Engineer: A lone tyrosine sits among leucines and charged side chains on a helical face of our target, the flagellar protein FlgN from the Terrabacteria group. The sequence, possibly just one domain, is: MHMGSTAGQLRQILERELAIHRELLRLARSRHLLLKQGRFDEAADLAVLEAAYIVTLRELEARRRQLRHKTSTTVPDVATFTRQIATLVRGLGAVERANRTLWSERVLAPALAAIASASTSQAQARLN

The binder is a nanobody, numbered sequentially along its chain, and starts as: QVQLVESGGGLVQAGGSLRLSCAASRSTSRILIMGWYRQAPGKQRELVADITLLGSTIYADSVKGRFTIARDNAKNTAYLQMNSLKPEDTAVYYCNALGVGGGASELWGQGTQVTVSS

Co-folded model of the target and the binder:
Amino acid sequence: MHMGSTAGQLRQILERELAIHRELLRLARSRHLLLKQGRFDEAADLAVLEAAYIVTLRELEARRRQLRHKTSTTVPDVATFTRQIATLVRGLGAVERANRTLWSERVLAPALAAIASASTSQAQARLN
Amino acid sequence: QVQLVESGGGLVQAGGSLRLSCAASRSTSRILIMGWYRQAPGKQRELVADITLLGSTIYADSVKGRFTIARDNAKNTAYLQMNSLKPEDTAVYYCNALGVGGGASELWGQGTQVTVSS
Repeated sequence: MHMGSTAGQLRQILERELAIHRELLRLARSRHLLLKQGRFDEAADLAVLEAAYIVTLRELEARRRQLRHKTSTTVPDVATFTRQIATLVRGLGAVERANRTLWSERVLAPALAAIASASTSQAQARLN
Repeated sequence: QVQLVESGGGLVQAGGSLRLSCAASRSTSRILIMGWYRQAPGKQRELVADITLLGSTIYADSVKGRFTIARDNAKNTAYLQMNSLKPEDTAVYYCNALGVGGGASELWGQGTQVTVSS
């Protein structure tokens, strides 16, 4: 699909990618608040929406790669979008790391401790 | 199958307004990005406006401040309010949906003619 010059089409794809990265960061920050508040089911619901955005992002990236083969010159706007996306990706990484830590502390570790305690109690009952 | 049903368009004098609509028929799937592209005779198709499911908007520089895109997620419908129209806005306007869950990642409308007379 051609929507203008190859450089113009590339710019339009990057605008869409930038918008999706902004939405992903917004969703990650919302999940952070939900996890802090113990609202784990709602945080999981947002992860489903994140997955849908990621699928769309992958399609846009593939389309951009196909178009890049058609241009022999640097497009200055492309560098600006790339820097903006890189900043968002770094921010997203930081928030997602914090989210994984909260999930581990608030959900996983207590569940593992409960399993370990139940196993120990079973072993002691059998020795008696 | 999801289909895009476009409405609006027509002939209007410079300075006038039009409102385009685009509905994704028979879809319960979320559509991540809806928007419009336009193509004038002998010109390349260009992005006019996009809106994401959560409300982020993108406008071409040539329409910023004059056009407003909105969406009603319950109806899977997008609207393009076009104010202060200029003869340069004359084109076929195509609705676009990206990130559709029902088998295709991108759908296009049939297009609607917008003609702005001086």

What are we judging it on?

Analyst: Every structure and every verdict on binding here comes from computation, with nothing measured. Each round is compared with the parent, the best design so far. The starting nanobody has no reliable placement on FlgN.

Engineer: We begin in the binder's CDR3 with G103S. What happens?

Analyst: It outperforms the start in silico and becomes the parent. The model now places the nanobody with confidence, and S103 grazes the target's V55 and T56. So light a contact explains little. Serine may instead help by restricting a loop that glycine leaves flexible.

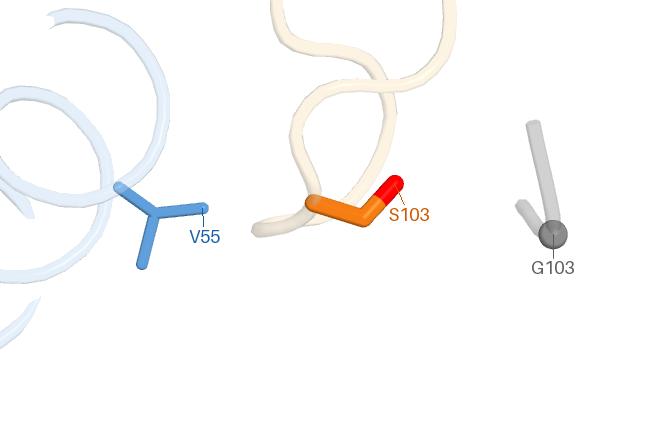
G103S near target V55, with the old side chain gray, the new one orange and the target's residues blue. Throughout, dashed lines are the polar contacts of just the one model drawn; the text counts only contacts that most of the models share.

Engineer: What about E106D, further along CDR3?

Analyst: That is predicted to be damaging, so E106 stays. Either acid forms a salt bridge with target R63, but with the shorter aspartate the pose shifts. Binder L32 and L54 gain contact with the target's T56 and L49 respectively, while binder Y37 loses its hydrogen bond and packing with R16, and A104 leaves E59. Keeping the salt bridge with less reach may pull the nanobody out of position.

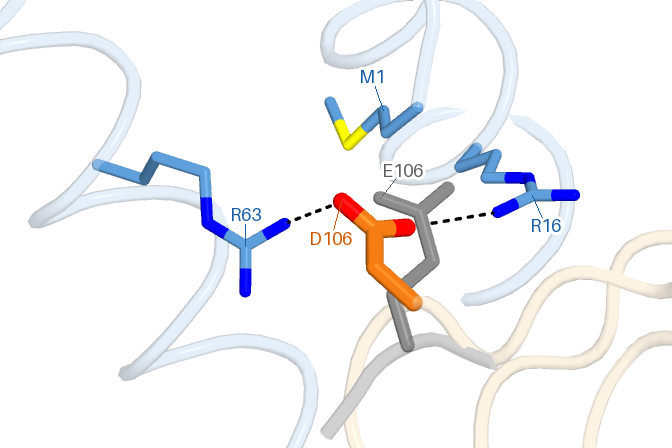
E106D with target M1, R16 and R63.

Engineer: And L32F/L53F, in CDR1 and CDR2?

Analyst: The pair underperforms badly in silico and is dropped. In the parent, binder L32 rests against the target's A52 and Y53, and binder L53 against its L49. With the phenylalanines, no dependable pose emerges. The rings may be too bulky for this hydrophobic patch, though this round cannot say which is responsible.

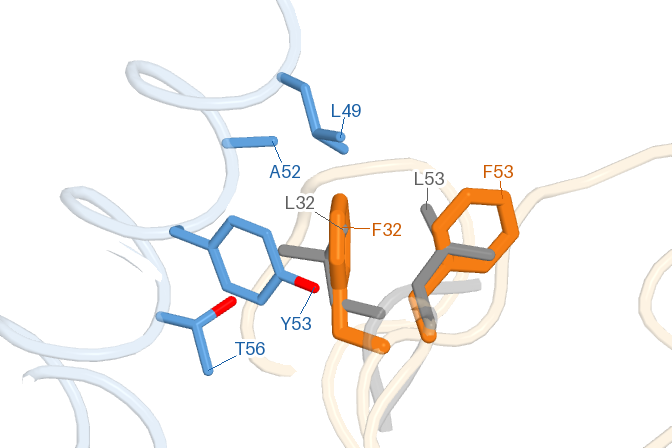
L32F/L53F with target L49, A52, Y53 and T56.

Engineer: How does L32N do?

Analyst: It is predicted to be severely damaging, and the leucine stays. The model can no longer settle on a placement. Asparagine is close to leucine in size, but its amide prefers water or hydrogen bonds, so it is probably a poor partner for the methyl group of target A52 and the ring of Y53.

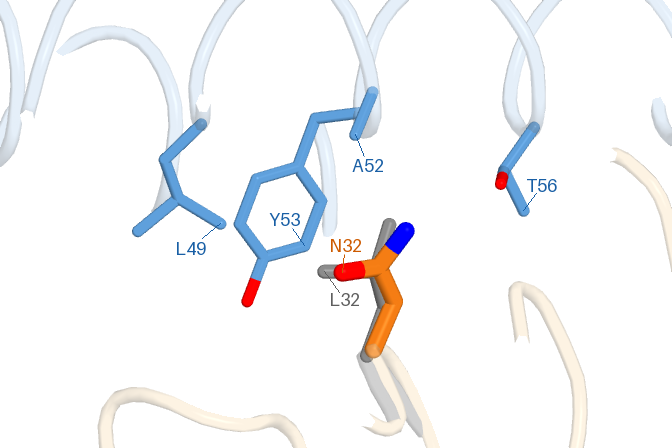
L32N with target L49, A52, Y53 and T56.

Engineer: Back in CDR3, what does S103L give?

Analyst: It underperforms in silico, so serine is retained. Where serine brushes the target's V55 and T56, leucine brushes only T56. Binder L54 picks up contact with R26 elsewhere, without making up the difference. My inference is that this position lies at the rim, with no pocket to reward a large hydrophobic group.

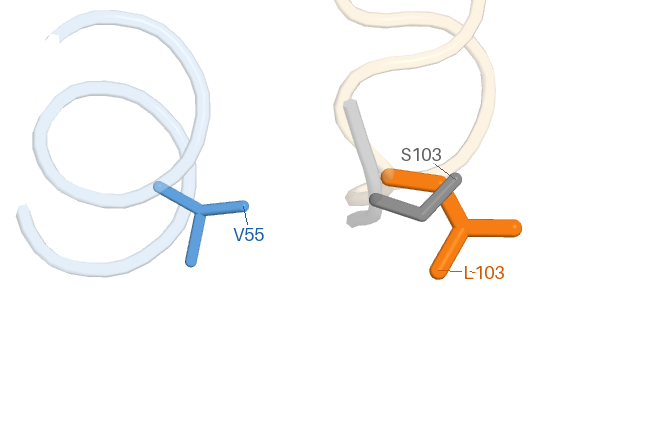
S103L near target V55.

Engineer: What is the result for L32D?

Analyst: The prediction is heavy damage, and the parent stands. Leucine's contact with target A52 and Y53 gives way to an uncertain placement. Burying a carboxylate against nonpolar groups means stripping away its water with little in return, which likely explains the loss.

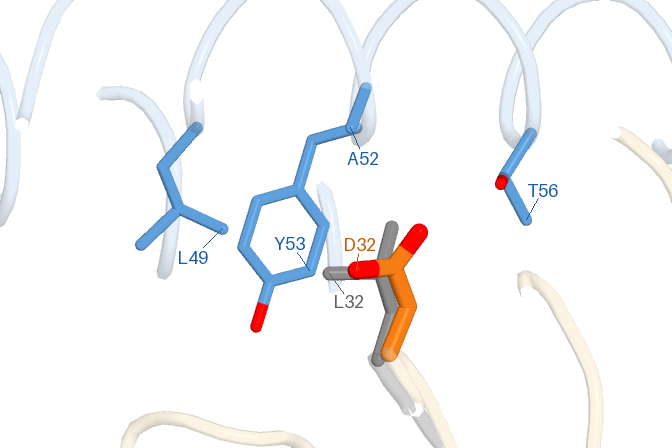
L32D with target L49, A52, Y53 and T56.

Engineer: And N96D, at the base of CDR3?

Analyst: In silico it underperforms by a wide margin, so we keep N96. The asparagine hydrogen-bonds to target R16. Aspartate might seem a natural partner for arginine, yet the variant has no trustworthy pose. The contacts don't explain this. Possibly the amide's ability to donate hydrogen bonds matters, or the binder already has enough acid nearby.

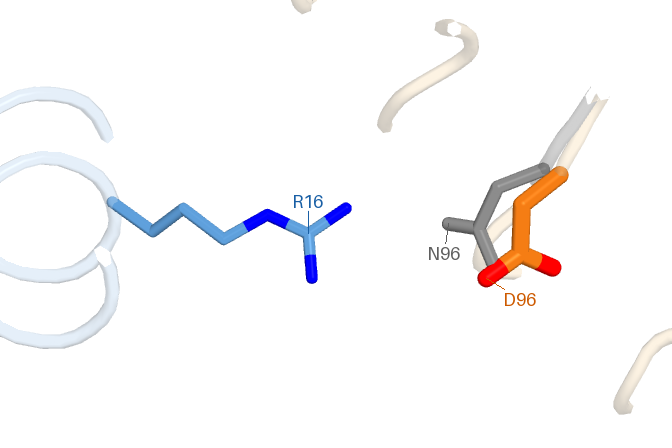
N96D with target R16.

Engineer: What does L53H do in CDR2?

Analyst: It is predicted to be damaging and is not carried forward. Binder L53 lies against target L49, whereas with histidine the docking becomes uncertain. A flat, polar ring probably matches that aliphatic neighbor less well.

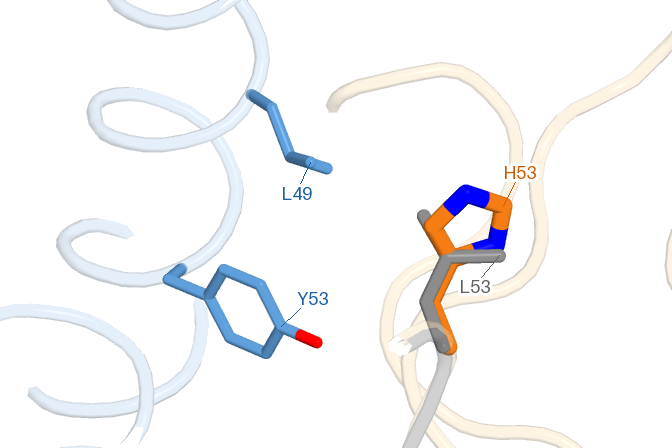
L53H with target L49 and Y53.

Engineer: Next door, how does L54I fare?

Analyst: It underperforms sharply in silico, leaving the parent unchanged. Binder L54 leans on the target's E23 and L27, and its backbone hydrogen-bonds to E23. With isoleucine the model finds no convincing arrangement. The two are isomers, so shape is the likely cause: isoleucine branches right beside the backbone and may disturb the turn that presents that bond.

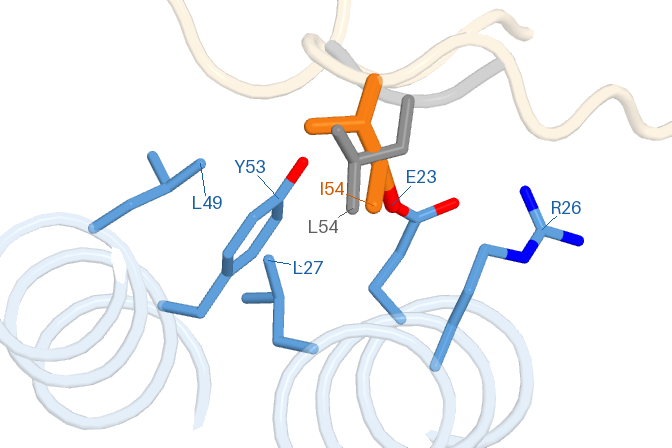
L54I with target E23, R26, L27, L49 and Y53.

Engineer: What about L32F by itself?

Analyst: Alone, it is predicted to be highly damaging, and it is discarded. The fit against target A52 and Y53 is again replaced by an unreliable pose. This mutation could account for the earlier pair's result, although that does not clear L53F. Taken with asparagine and aspartate, it suggests position 32 needs both leucine's nonpolar character and its size.

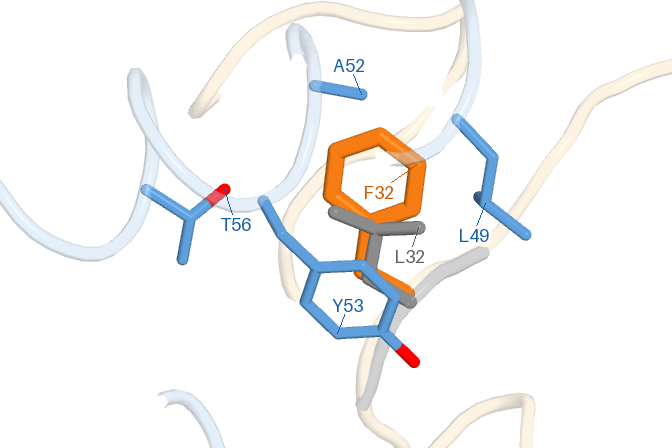
L32F with target L49, A52, Y53 and T56.

Engineer: And L54F, in CDR2?

Analyst: This one is predicted to be advantageous and becomes the parent. Phenylalanine keeps leucine's contacts with target E23 and L27, including the backbone bond to E23. It also reaches R26 and L49 and adds a backbone hydrogen bond to R26, while binder S56 loses its own bond to that arginine. The ring seems to cover more of the surface between the helices, without isoleucine's early branch.

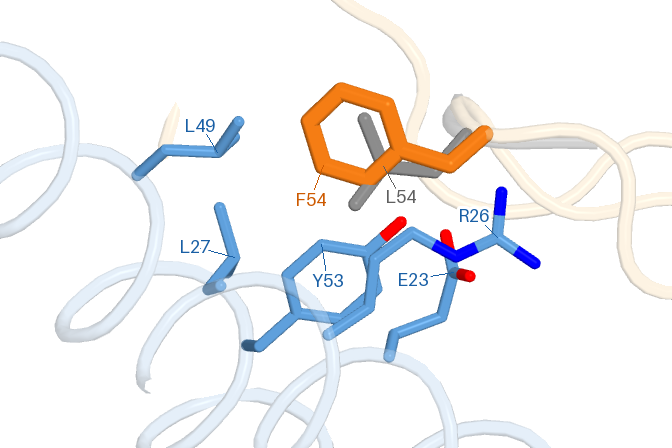
L54F with target E23, R26, L27, L49 and Y53.

Engineer: Staying in CDR2, what comes of S56T?

Analyst: It outperforms the parent in silico and is carried forward. Serine only skims the target's E23 and R26. Threonine hydrogen-bonds to them and nestles against A19. Its extra methyl plausibly supplies that packing while holding the hydroxyl toward the charged residues.

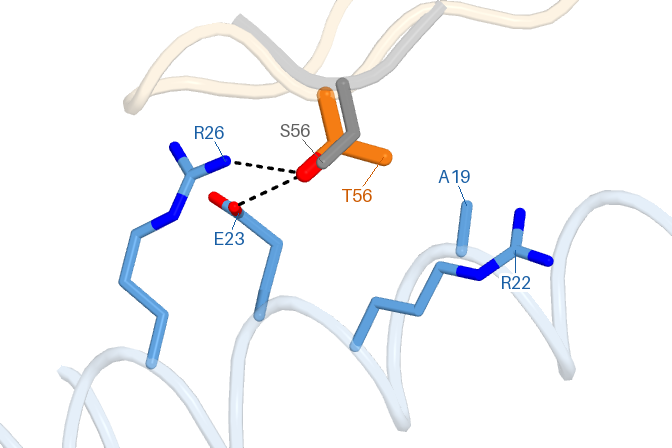
S56T with target A19, R22, E23 and R26.

Engineer: How about A104S in CDR3?

Analyst: It is predicted to be tolerated, with essentially no change, so the parent keeps alanine. Either side chain sits against target V55 and E59. The added hydroxyl gains no apparent partner, and a small residue seems to be enough.

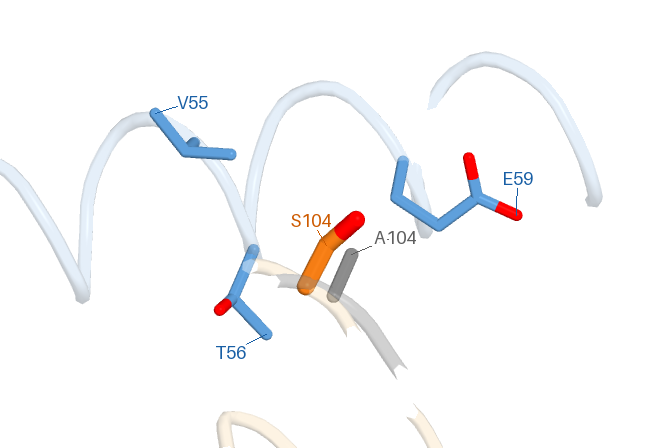
A104S with target V55, T56 and E59.

Engineer: What happens with L53V?

Analyst: Valine underperforms drastically in silico and is rejected. Binder L53 contacts target L49, and its backbone hydrogen-bonds to target Y53. With valine the pose moves, leaving only glancing contact with E23 and Y53. Since histidine also loses here, the position appears to need leucine's reach and shape as well as a nonpolar surface.

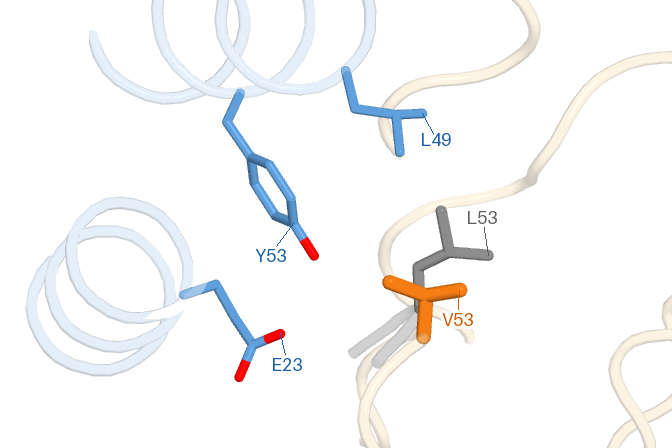
L53V with target E23, L49 and Y53.

Engineer: And I58L, at the end of CDR2?

Analyst: That swap is predicted to be very damaging, so I58 remains. Isoleucine lies across the target's E15, R16 and A19, while leucine holds only E15. Binder Y37 also loses its packing on R16. Branching near the backbone seems useful here, putting bulk where this helix can meet it, in contrast to position 54.

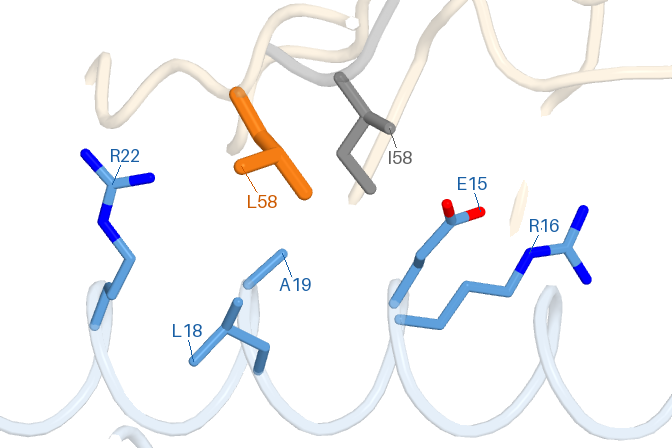
I58L with target E15, R16, L18, A19 and R22.

Engineer: What about T52A/S103T, in CDR2 and CDR3?

Analyst: Together they outperform the parent in silico, and both are kept. Binder A52 still touches target E23 but gives up threonine's hydrogen bond to it. The backbones of binder L53 and T56 now bond to E23, while F54 loses its packing against R26. T103 grazes the target's V55 and T56 just as serine does. The smaller alanine may let the loop close around E23, but neither mutation appears alone, so the credit cannot be assigned.

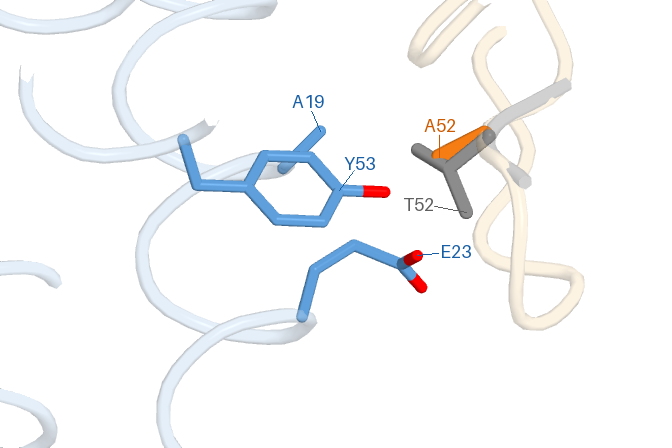
T52A with target A19, E23 and Y53.

Engineer: And A104S/E106D, both in CDR3?

Analyst: The combination is predicted to be damaging and is set aside. S104 keeps alanine's contact with target E59, loses V55 and gains a backbone hydrogen bond to R63. D106 retains the salt bridges that E106 makes in this parent, to R16 and R63, but binder T56 loses its hydrogen bond to R26. On earlier parents A104S alone is neutral and E106D alone is damaging, so the shorter acid is the likelier cause.

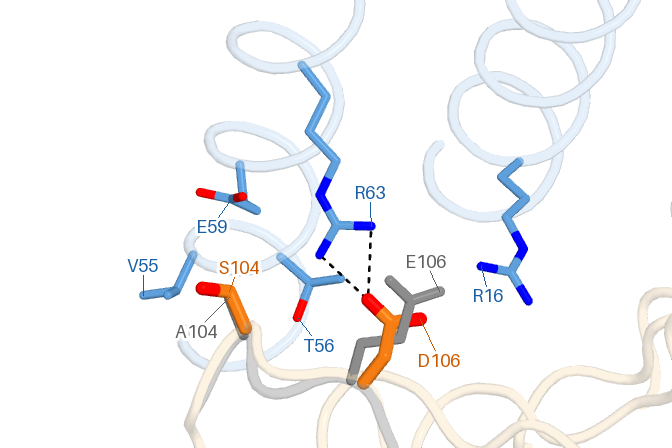
A104S/E106D with target R16, V55, T56, E59 and R63.

Engineer: Which design is best overall?

Analyst: The one carrying T52A/L54F/S56T/G103T. It far outperforms the start in silico and has a confidently predicted interface. Its sequence is: QVQLVESGGGLVQAGGSLRLSCAASRSTSRILIMGWYRQAPGKQRELVADIALFGTTIYADSVKGRFTIARDNAKNTAYLQMNSLKPEDTAVYYCNALGVGGTASELWGQGTQVTVSS

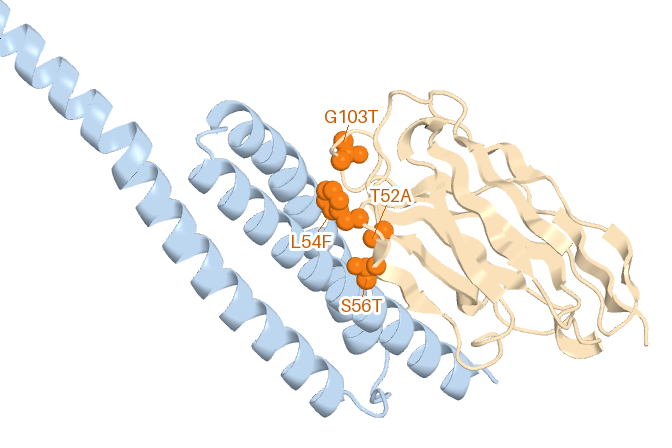
The final complex, with the target pale blue, the binder pale orange and side chains that differ from the start as orange spheres.

Engineer: So what does this target want from a binder?

Analyst: The predictions favor closely fitted nonpolar side chains around the target's L27, L49, A52 and Y53. On the binder, that means leucine at 32 and 53 and phenylalanine at 54. They also favor a CDR2 backbone that hydrogen-bonds to target E23, with threonine at 56 bonding to E23 and R26 and isoleucine at 58 lying over E15, R16 and A19.

Target R16 is the other focus. In the final model, binder D50 and E106 form salt bridges with it, N96 hydrogen-bonds to it, and Y37 and L98 lie against it, though D50, Y37 and L98 are never varied. The preference is for a neutral amide at 96 and a full-length glutamate at 106, which also reaches R63. Small residues suit 103 and 104, and alanine at 52 is supported only alongside threonine at 103.

The predictions argue against polar or aromatic residues at 32, histidine or valine at 53, aspartate at 96 or 106, and leucine at 103. Even swaps between isomers need care: isoleucine at 54 and leucine at 58 both bring large predicted losses.